# Reading a nanobody's interface with an anti-sigma factor antagonist

The starting design is a 116-residue nanobody that sits against a helix and a neighbouring loop of its target, a bacterial anti-sigma factor antagonist. Every structure and binding outcome here is computed, not measured.

Target sequence: MLTISSAPQGNSLVIALAGRIDAANAKNLEQYCLEQIDGGAIRLIFDFTAVNYISSAALRVFLVIAKRLNSLQGSVKLCALNTLLRDVFDISGFAKLFVITATVQEAL

Starting nanobody: QLQLVESGGGLVQAGGSLRLSCTASGSTWSMGWFRQGPGKEREFVAYIFVREGSIYYADSVKGRFTISRDNAKNTLYLQMNSLKSEDTAVYYCAAKSVLNLGYRVWGKGTRVTVSS

Co-folded model of the target and the binder:
Amino acid sequence: MLTISSAPQGNSLVIALAGRIDAANAKNLEQYCLEQIDGGAIRLIFDFTAVNYISSAALRVFLVIAKRLNSLQGSVKLCALNTLLRDVFDISGFAKLFVITATVQEAL
Amino acid sequence: QLQLVESGGGLVQAGGSLRLSCTASGSTWSMGWFRQGPGKEREFVAYIFVREGSIYYADSVKGRFTISRDNAKNTLYLQMNSLKSEDTAVYYCAAKSVLNLGYRVWGKGTRVTVSS
Repeated sequence: MLTISSAPQGNSLVIALAGRIDAANAKNLEQYCLEQIDGGAIRLIFDFTAVNYISSAALRVFLVIAKRLNSLQGSVKLCALNTLLRDVFDISGFAKLFVITATVQEAL
Repeated sequence: QLQLVESGGGLVQAGGSLRLSCTASGSTWSMGWFRQGPGKEREFVAYIFVREGSIYYADSVKGRFTISRDNAKNTLYLQMNSLKSEDTAVYYCAAKSVLNLGYRVWGKGTRVTVSS
């Protein structure tokens, strides 16, 4: 189960994620983000503080979002990955594709 | 210092199977397989997070390769089925020790050659 919420901070939209990001909810996450982008958000920060799992299929959602934001001169940043999640991004090669910070504040 | 010893590589015809083994000298937090083909960057193949139990596969091997572990022997396996010429590579075992989660240790590798 994945819970998604968001709040503006500065010039960015912080999207807080909680639970598991897997194939069952990856489309819902993608659509949620695309709706925010359609509404004008172009600088997204994903807060992984409460995330304990991510599947291979779900990793690709962040690539889709990053490509969309790049075409709009925007950005995507990831923050607060726990040790397991950071290593998943490292072994998959995804860590080198994103700006990853320890905290939301460092991403602002 | 954690040490990893791979075995099981060799020459096999396309469509065939091989099983790779990797024995670790100590307790591991995570273990997995990477490979480097001719002229390519090293890429992830399959990985397991030992205590948490999560298993990850690269899309290119999903459904054909199975990673598993014998905890009593501290040994990681990669069962490779339906091998293709694109699977030709040096396969490296990699792990993180429970004593140092900041550093991934690498084996020397075992060569797999898939002939058509």

Numbering runs sequentially along each chain, without an antibody scheme. The binder's Phe34, Phe44 and Tyr47 gather around target Ile91, while its Trp29, Phe49 and Glu52 together cover Thr83, Leu84, Asp87 and Val88 on the same target helix. Binder Ser54 and Tyr56 meet the target loop from Tyr53 to Ser55. Salt bridges link binder Lys96 and Arg104 to target Asp87, and binder Asp59 to target Arg60.

All mutations are in the binder. Each variant is built on and compared with the reference, the best design so far.

## Alanine in place of Ser54, valine in place of Arg104

How do two smaller side chains fare? The variant ranks far lower than the starting design and has no reliable pose. Ser54 rests on target Tyr53 in the reference, and Arg104 pairs with target Asp87. Valine cannot form that salt bridge, a plausible cost, though alanine may contribute.

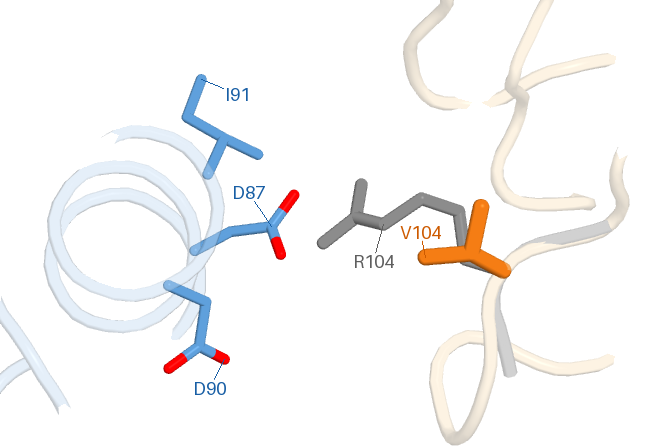
Valine (orange) in place of Arg104 (gray), overlaid on the reference pose, with target Asp87, Asp90 and Ile91 (blue). The close-ups each come from a single predicted structure, whose polar contacts are dashed; the text follows the consensus of the predictions, so the two can differ.

## Tryptophan in place of Phe49, glutamine in place of Arg104

What comes of a larger ring and one less charge? This is a much poorer predicted binder, with no dependable placement. Tryptophan may crowd the helix face where Phe49 fits, and neutral glutamine gives up the charge pairing with target Asp87.

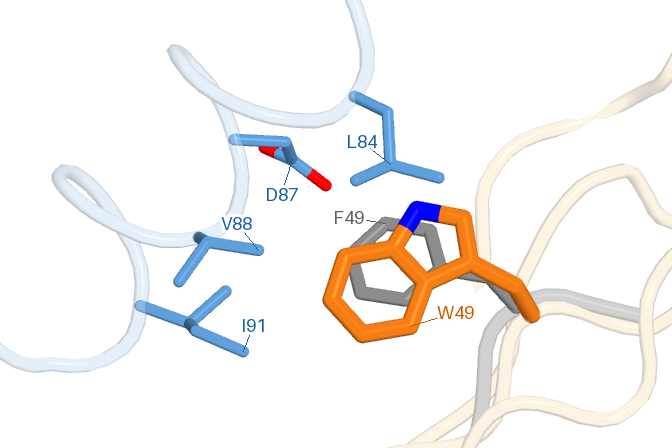
Tryptophan in place of Phe49, overlaid on the reference pose, with target Leu84, Asp87, Val88 and Ile91.

## Tyrosine in place of Phe49, glutamate in place of Tyr103

Do a hydroxyl and an acid change the ranking? The variant scores above the reference, and both mutations carry forward. Tyr49 loses phenylalanine's contact with target Ile91 but still lies against target Leu84, Asp87 and Val88, adding hydrogen bonds to Asp87 and the Val88 backbone. Position 103 makes no steady contact either way, so these bonds are the likelier explanation, although the mutations are not tested separately.

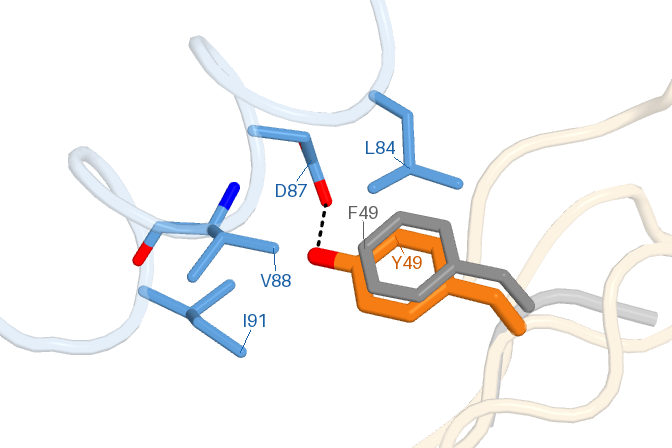
Tyrosine in place of Phe49, with target Leu84, Asp87, Val88 and Ile91.

## Tyrosine in place of Trp29, phenylalanine in place of Tyr49, aspartate in place of Leu99

Are these aromatic rings interchangeable? By the model, the variant is far less likely to bind, and its pose is uncertain. Phenylalanine lacks Tyr49's hydrogen-bonding hydroxyl, and tyrosine may cover target Thr83, Leu84 and Asp87 less fully than Trp29. Leu99 has no steady contact to lose.

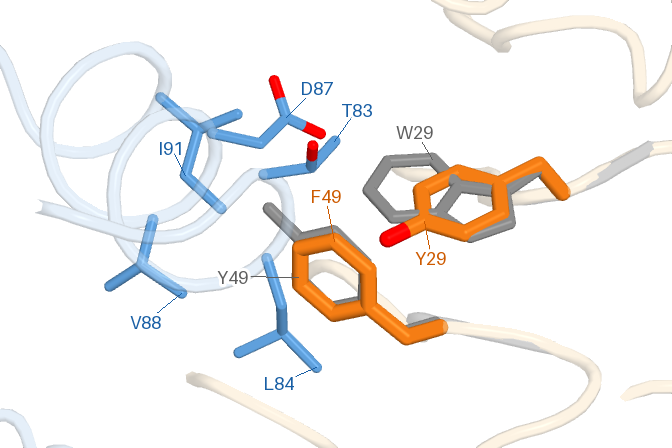
Phenylalanine in place of Tyr49 and tyrosine in place of Trp29, with target Thr83, Leu84, Asp87, Val88 and Ile91.

## Proline in place of Tyr56, phenylalanine in place of Leu101

Where does this pair rank? It ranks far lower, without a trustworthy pose. In the reference, Tyr56 hydrogen-bonds to the backbone of target Ile54 and leans on target Ser55 and Val88, while Leu101 only grazes target Thr83. Proline cannot donate a hydrogen bond and may distort the binder's backbone.

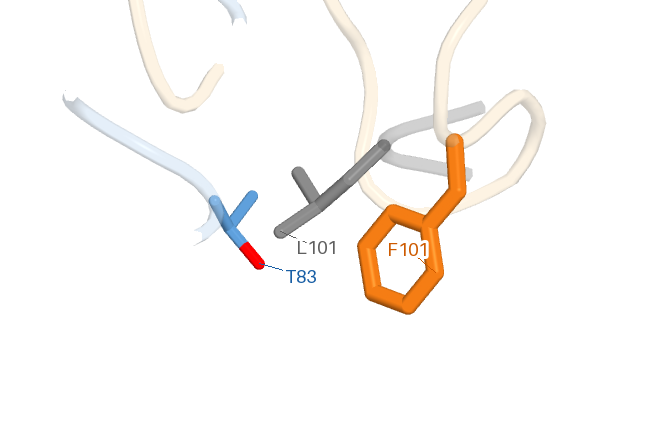
Phenylalanine in place of Leu101, overlaid on the reference pose, with target Thr83.

## Phenylalanine in place of Trp29, isoleucine in place of Tyr47, glutamine in place of Tyr49

What happens when three aromatic positions change together? The variant scores far below the reference and cannot be placed reliably. The original rings line the target helix from Thr83 to Ile91, and smaller replacements probably leave it poorly covered.

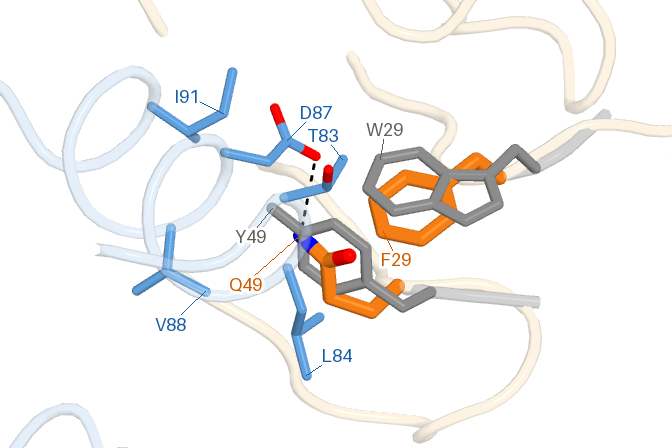
Glutamine in place of Tyr49 and phenylalanine in place of Trp29, with target Thr83, Leu84, Asp87, Val88 and Ile91.

## Histidine in place of Ser30, asparagine in place of Glu52

Does exchanging polar residues matter? The result is a far poorer predicted binder with no settled pose. Ser30 only brushes target Asp87 in the reference, and Glu52 lies against target Leu84. Histidine might crowd its surroundings, but these modest contacts do not explain so large a drop.

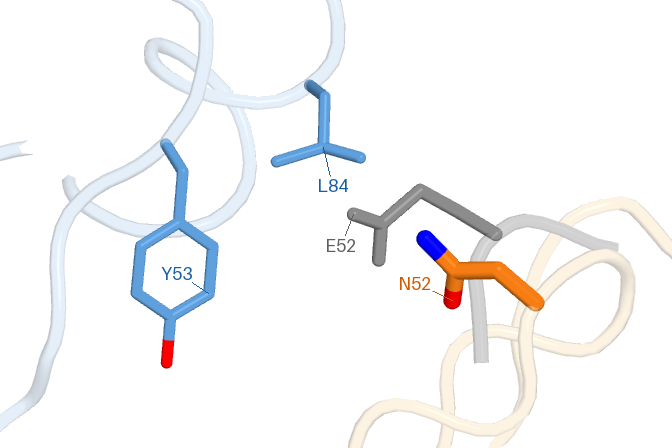
Asparagine in place of Glu52, overlaid on the reference pose, with target Tyr53 and Leu84.

## Phenylalanine in place of Tyr49, lysine in place of Arg51, proline in place of Leu99

How does this combination compare? It ranks far lower. Phe49 regains target Ile91 but loses the hydrogen bonds to target Asp87 and Val88, suggesting that those bonds are worth more. Position 51 still has no steady contact, while Pro99 now grazes target Thr83 and could add to the loss by reshaping its own loop.

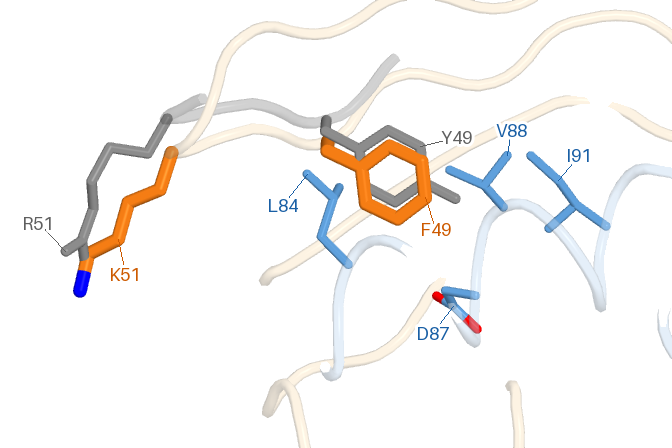
Phenylalanine in place of Tyr49 and lysine in place of Arg51, with target Leu84, Asp87, Val88 and Ile91.

## Isoleucine in place of Ser54, arginine in place of Leu99, glutamate in place of Gly102

What do a branched side chain and two charges bring? The variant is more likely to bind, by the model, and all three mutations enter the reference. Where Ser54 only skims target Tyr53, binder Ile54 packs against it, as suits a nonpolar side chain beside a ring. That may explain the gain. Positions 99 and 102 have no steady contact before or after, but could act indirectly.

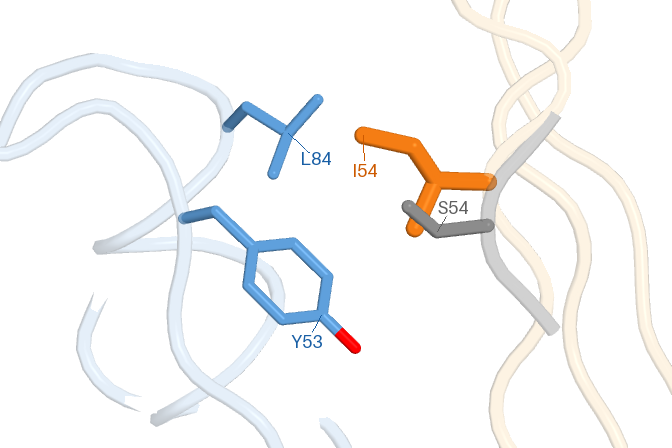
Isoleucine in place of Ser54, with target Tyr53 and Leu84.

## Glutamine in place of Trp29, lysine in place of Arg104

Can an amide replace a ring, and one base another? The variant scores far below the reference, with its placement unresolved. Glutamine lacks the broad face that Trp29 lays on the target helix. Lysine keeps the charge but may not match arginine's reach toward target Asp87.

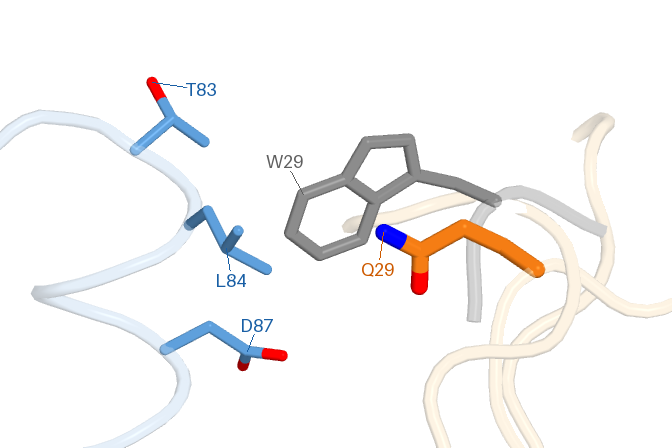
Glutamine in place of Trp29, with target Thr83, Leu84 and Asp87.

## Threonine in place of Trp29, histidine in place of Tyr56

How does the model judge this pair? It is far less likely to bind. His56 keeps tyrosine's contacts and adds a hydrogen bond to the backbone of target Ser56, and binder Tyr49 picks up target Ile91. Thr29, however, loses hold of target Thr83, Leu84 and Asp87, which appears to outweigh those additions.

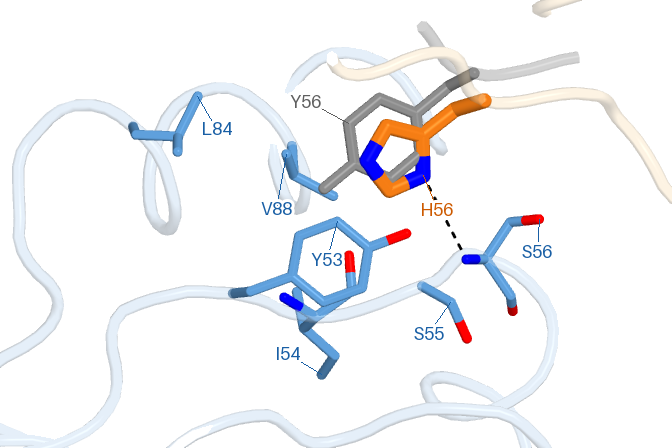
Histidine in place of Tyr56, with target Tyr53, Ile54, Ser55, Ser56, Leu84 and Val88.

## Lysine in place of Trp29, valine in place of Tyr56, glutamine in place of Leu101

What follows from these three mutations? The variant is a much poorer predicted binder. Lys29 and Gln101 make no steady contact, and short Val56 loses the bond to the target Ile54 backbone, leaving only glancing contacts. Binder Tyr49 gains a hydrogen bond to the target Asp87 backbone, and binder Ile54 reaches target Leu84 and Val88, apparently without compensating.

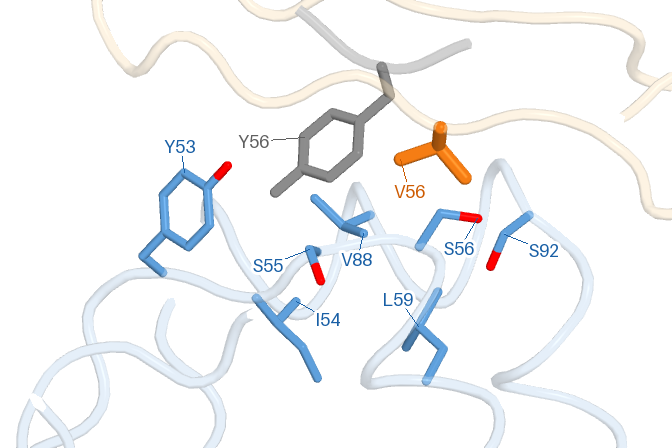
Valine in place of Tyr56, with target Tyr53, Ile54, Ser55, Ser56, Leu59, Val88 and Ser92.

## Methionine in place of Ser30, aspartate in place of Tyr49, leucine in place of Glu52

Do an acid and two nonpolar residues suit the site? The variant ranks far lower and lacks a credible pose. Asp49 removes a ring and would bring negative charge near target Asp87, probably repelling it. Replacing Ser30 and Glu52, beside target Asp87 and Leu84 respectively, may also matter.

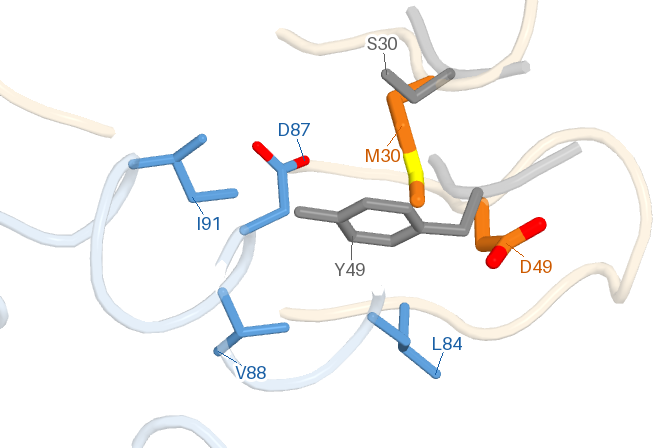
Aspartate in place of Tyr49 and methionine in place of Ser30, with target Leu84, Asp87, Val88 and Ile91.

## Serine in place of Trp29, phenylalanine in place of Tyr56, serine in place of Arg104

What does trimming three side chains do? The variant scores far below the reference, and no firm pose emerges. It removes the groups behind Trp29's packing, Tyr56's hydrogen bond and Arg104's salt bridge, and any of these losses could contribute.

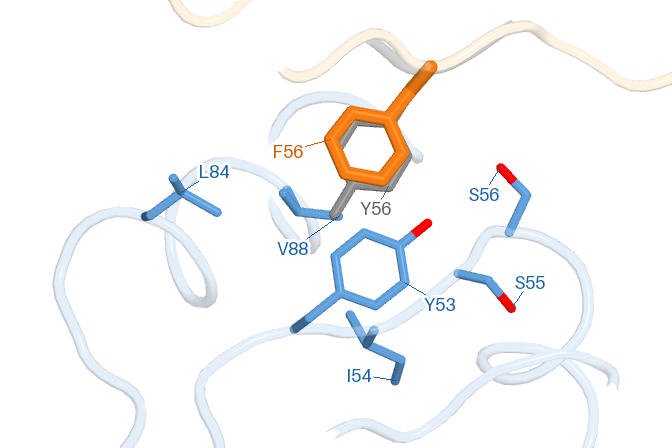
Phenylalanine in place of Tyr56, overlaid on the reference pose, with target Tyr53, Ile54, Ser55, Ser56, Leu84 and Val88.

## Asparagine in place of Trp29, arginine in place of Tyr56

Can polar side chains stand in for these rings? By the model, the variant is much less likely to bind. Arg56 keeps the bond to target Ile54 and the contact with target Val88, but loses target Ser55. Asn29 has no steady contact, so uncovering the helix is again a likely cost, even though binder Tyr49 gains target Ile91.

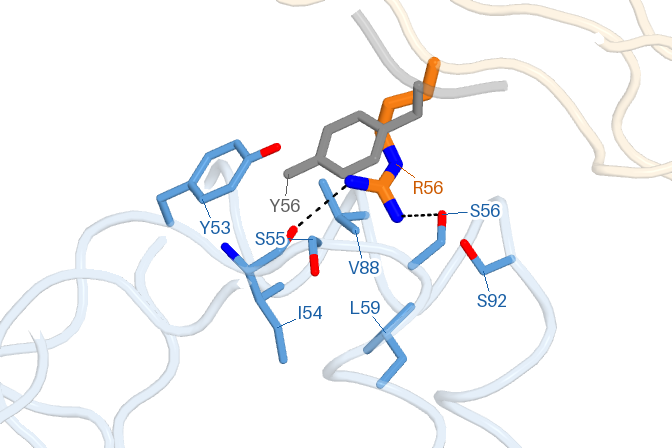
Arginine in place of Tyr56, with target Tyr53, Ile54, Ser55, Ser56, Leu59, Val88 and Ser92.

## Lysine in place of Arg51, threonine in place of Val98, arginine in place of Glu103

What is the effect of two mild swaps and a charge reversal? The variant ranks about level with the reference, which is retained. None of these positions steadily touches the target before or after, consistent with the unchanged ranking.

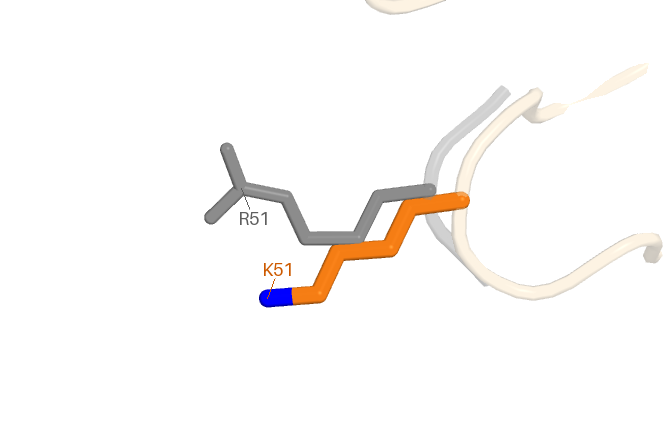
Lysine in place of Arg51, with no target residue near enough to draw.

## Phenylalanine in place of Tyr47, tyrosine in place of Glu52, asparagine in place of Leu101

Where does this trio land? It scores below the reference. Phe47 still meets target Ile91, Tyr52 meets target Leu84, and Asn101 brushes target Thr83. Unchanged binder Tyr49, however, loses its hydrogen bond to the target Val88 backbone, suggesting an indirect cost.

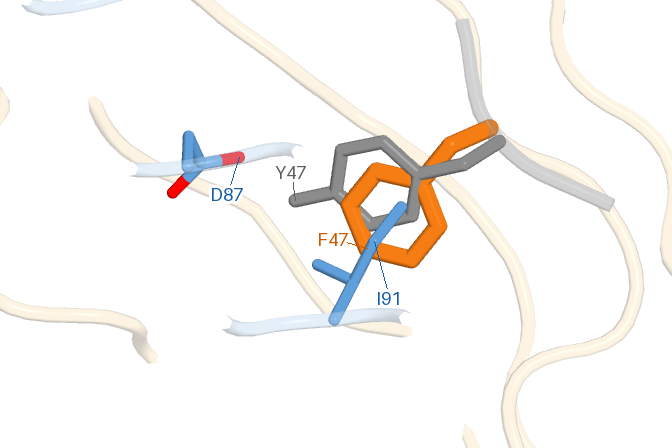
Phenylalanine in place of Tyr47, with target Asp87 and Ile91.

## Aspartate in place of Leu101, lysine in place of Arg104

How do a new acid and a different base fare? The variant is a far poorer predicted binder, with no reliable pose. Lysine may fail to reproduce arginine's pairing with target Asp87. Leu101 only grazes target Thr83, but an aspartate there could be unwelcome near that acidic helix.

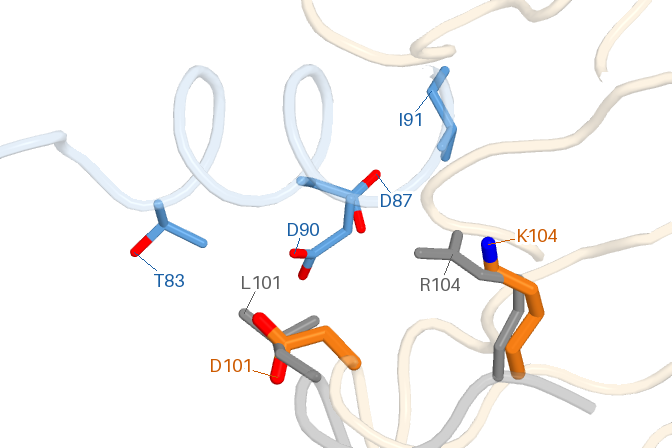
Lysine in place of Arg104 and aspartate in place of Leu101, with target Thr83, Asp87, Asp90 and Ile91.

## The final design and what the target wants

The best design has tyrosine in place of Phe49, isoleucine in place of Ser54, arginine in place of Leu99, glutamate in place of Gly102 and glutamate in place of Tyr103. It ranks far higher than the start, and its interface is predicted with confidence.

Final nanobody: QLQLVESGGGLVQAGGSLRLSCTASGSTWSMGWFRQGPGKEREFVAYIYVREGIIYYADSVKGRFTISRDNAKNTLYLQMNSLKSEDTAVYYCAAKSVRNLEERVWGKGTRVTVSS

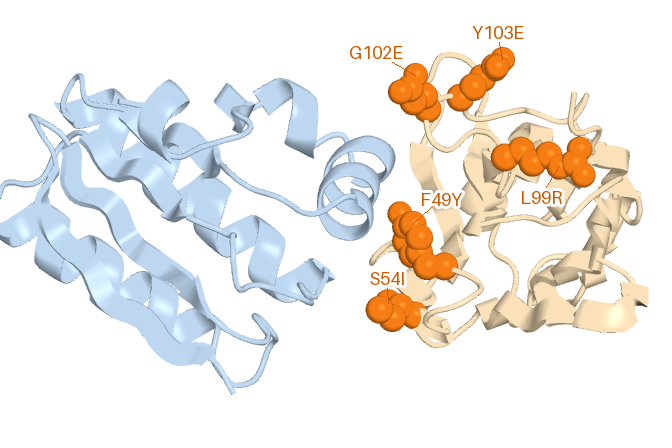
The final complex, with the target pale blue, the binder pale orange and side chains that differ from the start as orange spheres.

The predictions favor aromatic cover for the target helix: tryptophan at binder position 29, and tyrosine at 49 to combine packing with hydrogen bonds to target Asp87 and Val88. At the target loop, they favor nonpolar isoleucine at binder position 54 against target Tyr53, and tyrosine at 56 bonding to the backbone. They also favor arginine at binder position 104 opposite target Asp87. Because mutations always come in groups, each preference is an inference.

Binder Phe34, Phe44 and Tyr47 around target Ile91, and the salt bridges from binder Asp59 and Lys96, complete the modelled interface, though of these only Tyr47 is varied. Binder positions 51, 98 and 103 appear more tolerant. The predictions argue against shrinking Trp29, removing Tyr49's hydroxyl, replacing Tyr56 or Arg104, or setting an acid directly against target Asp87.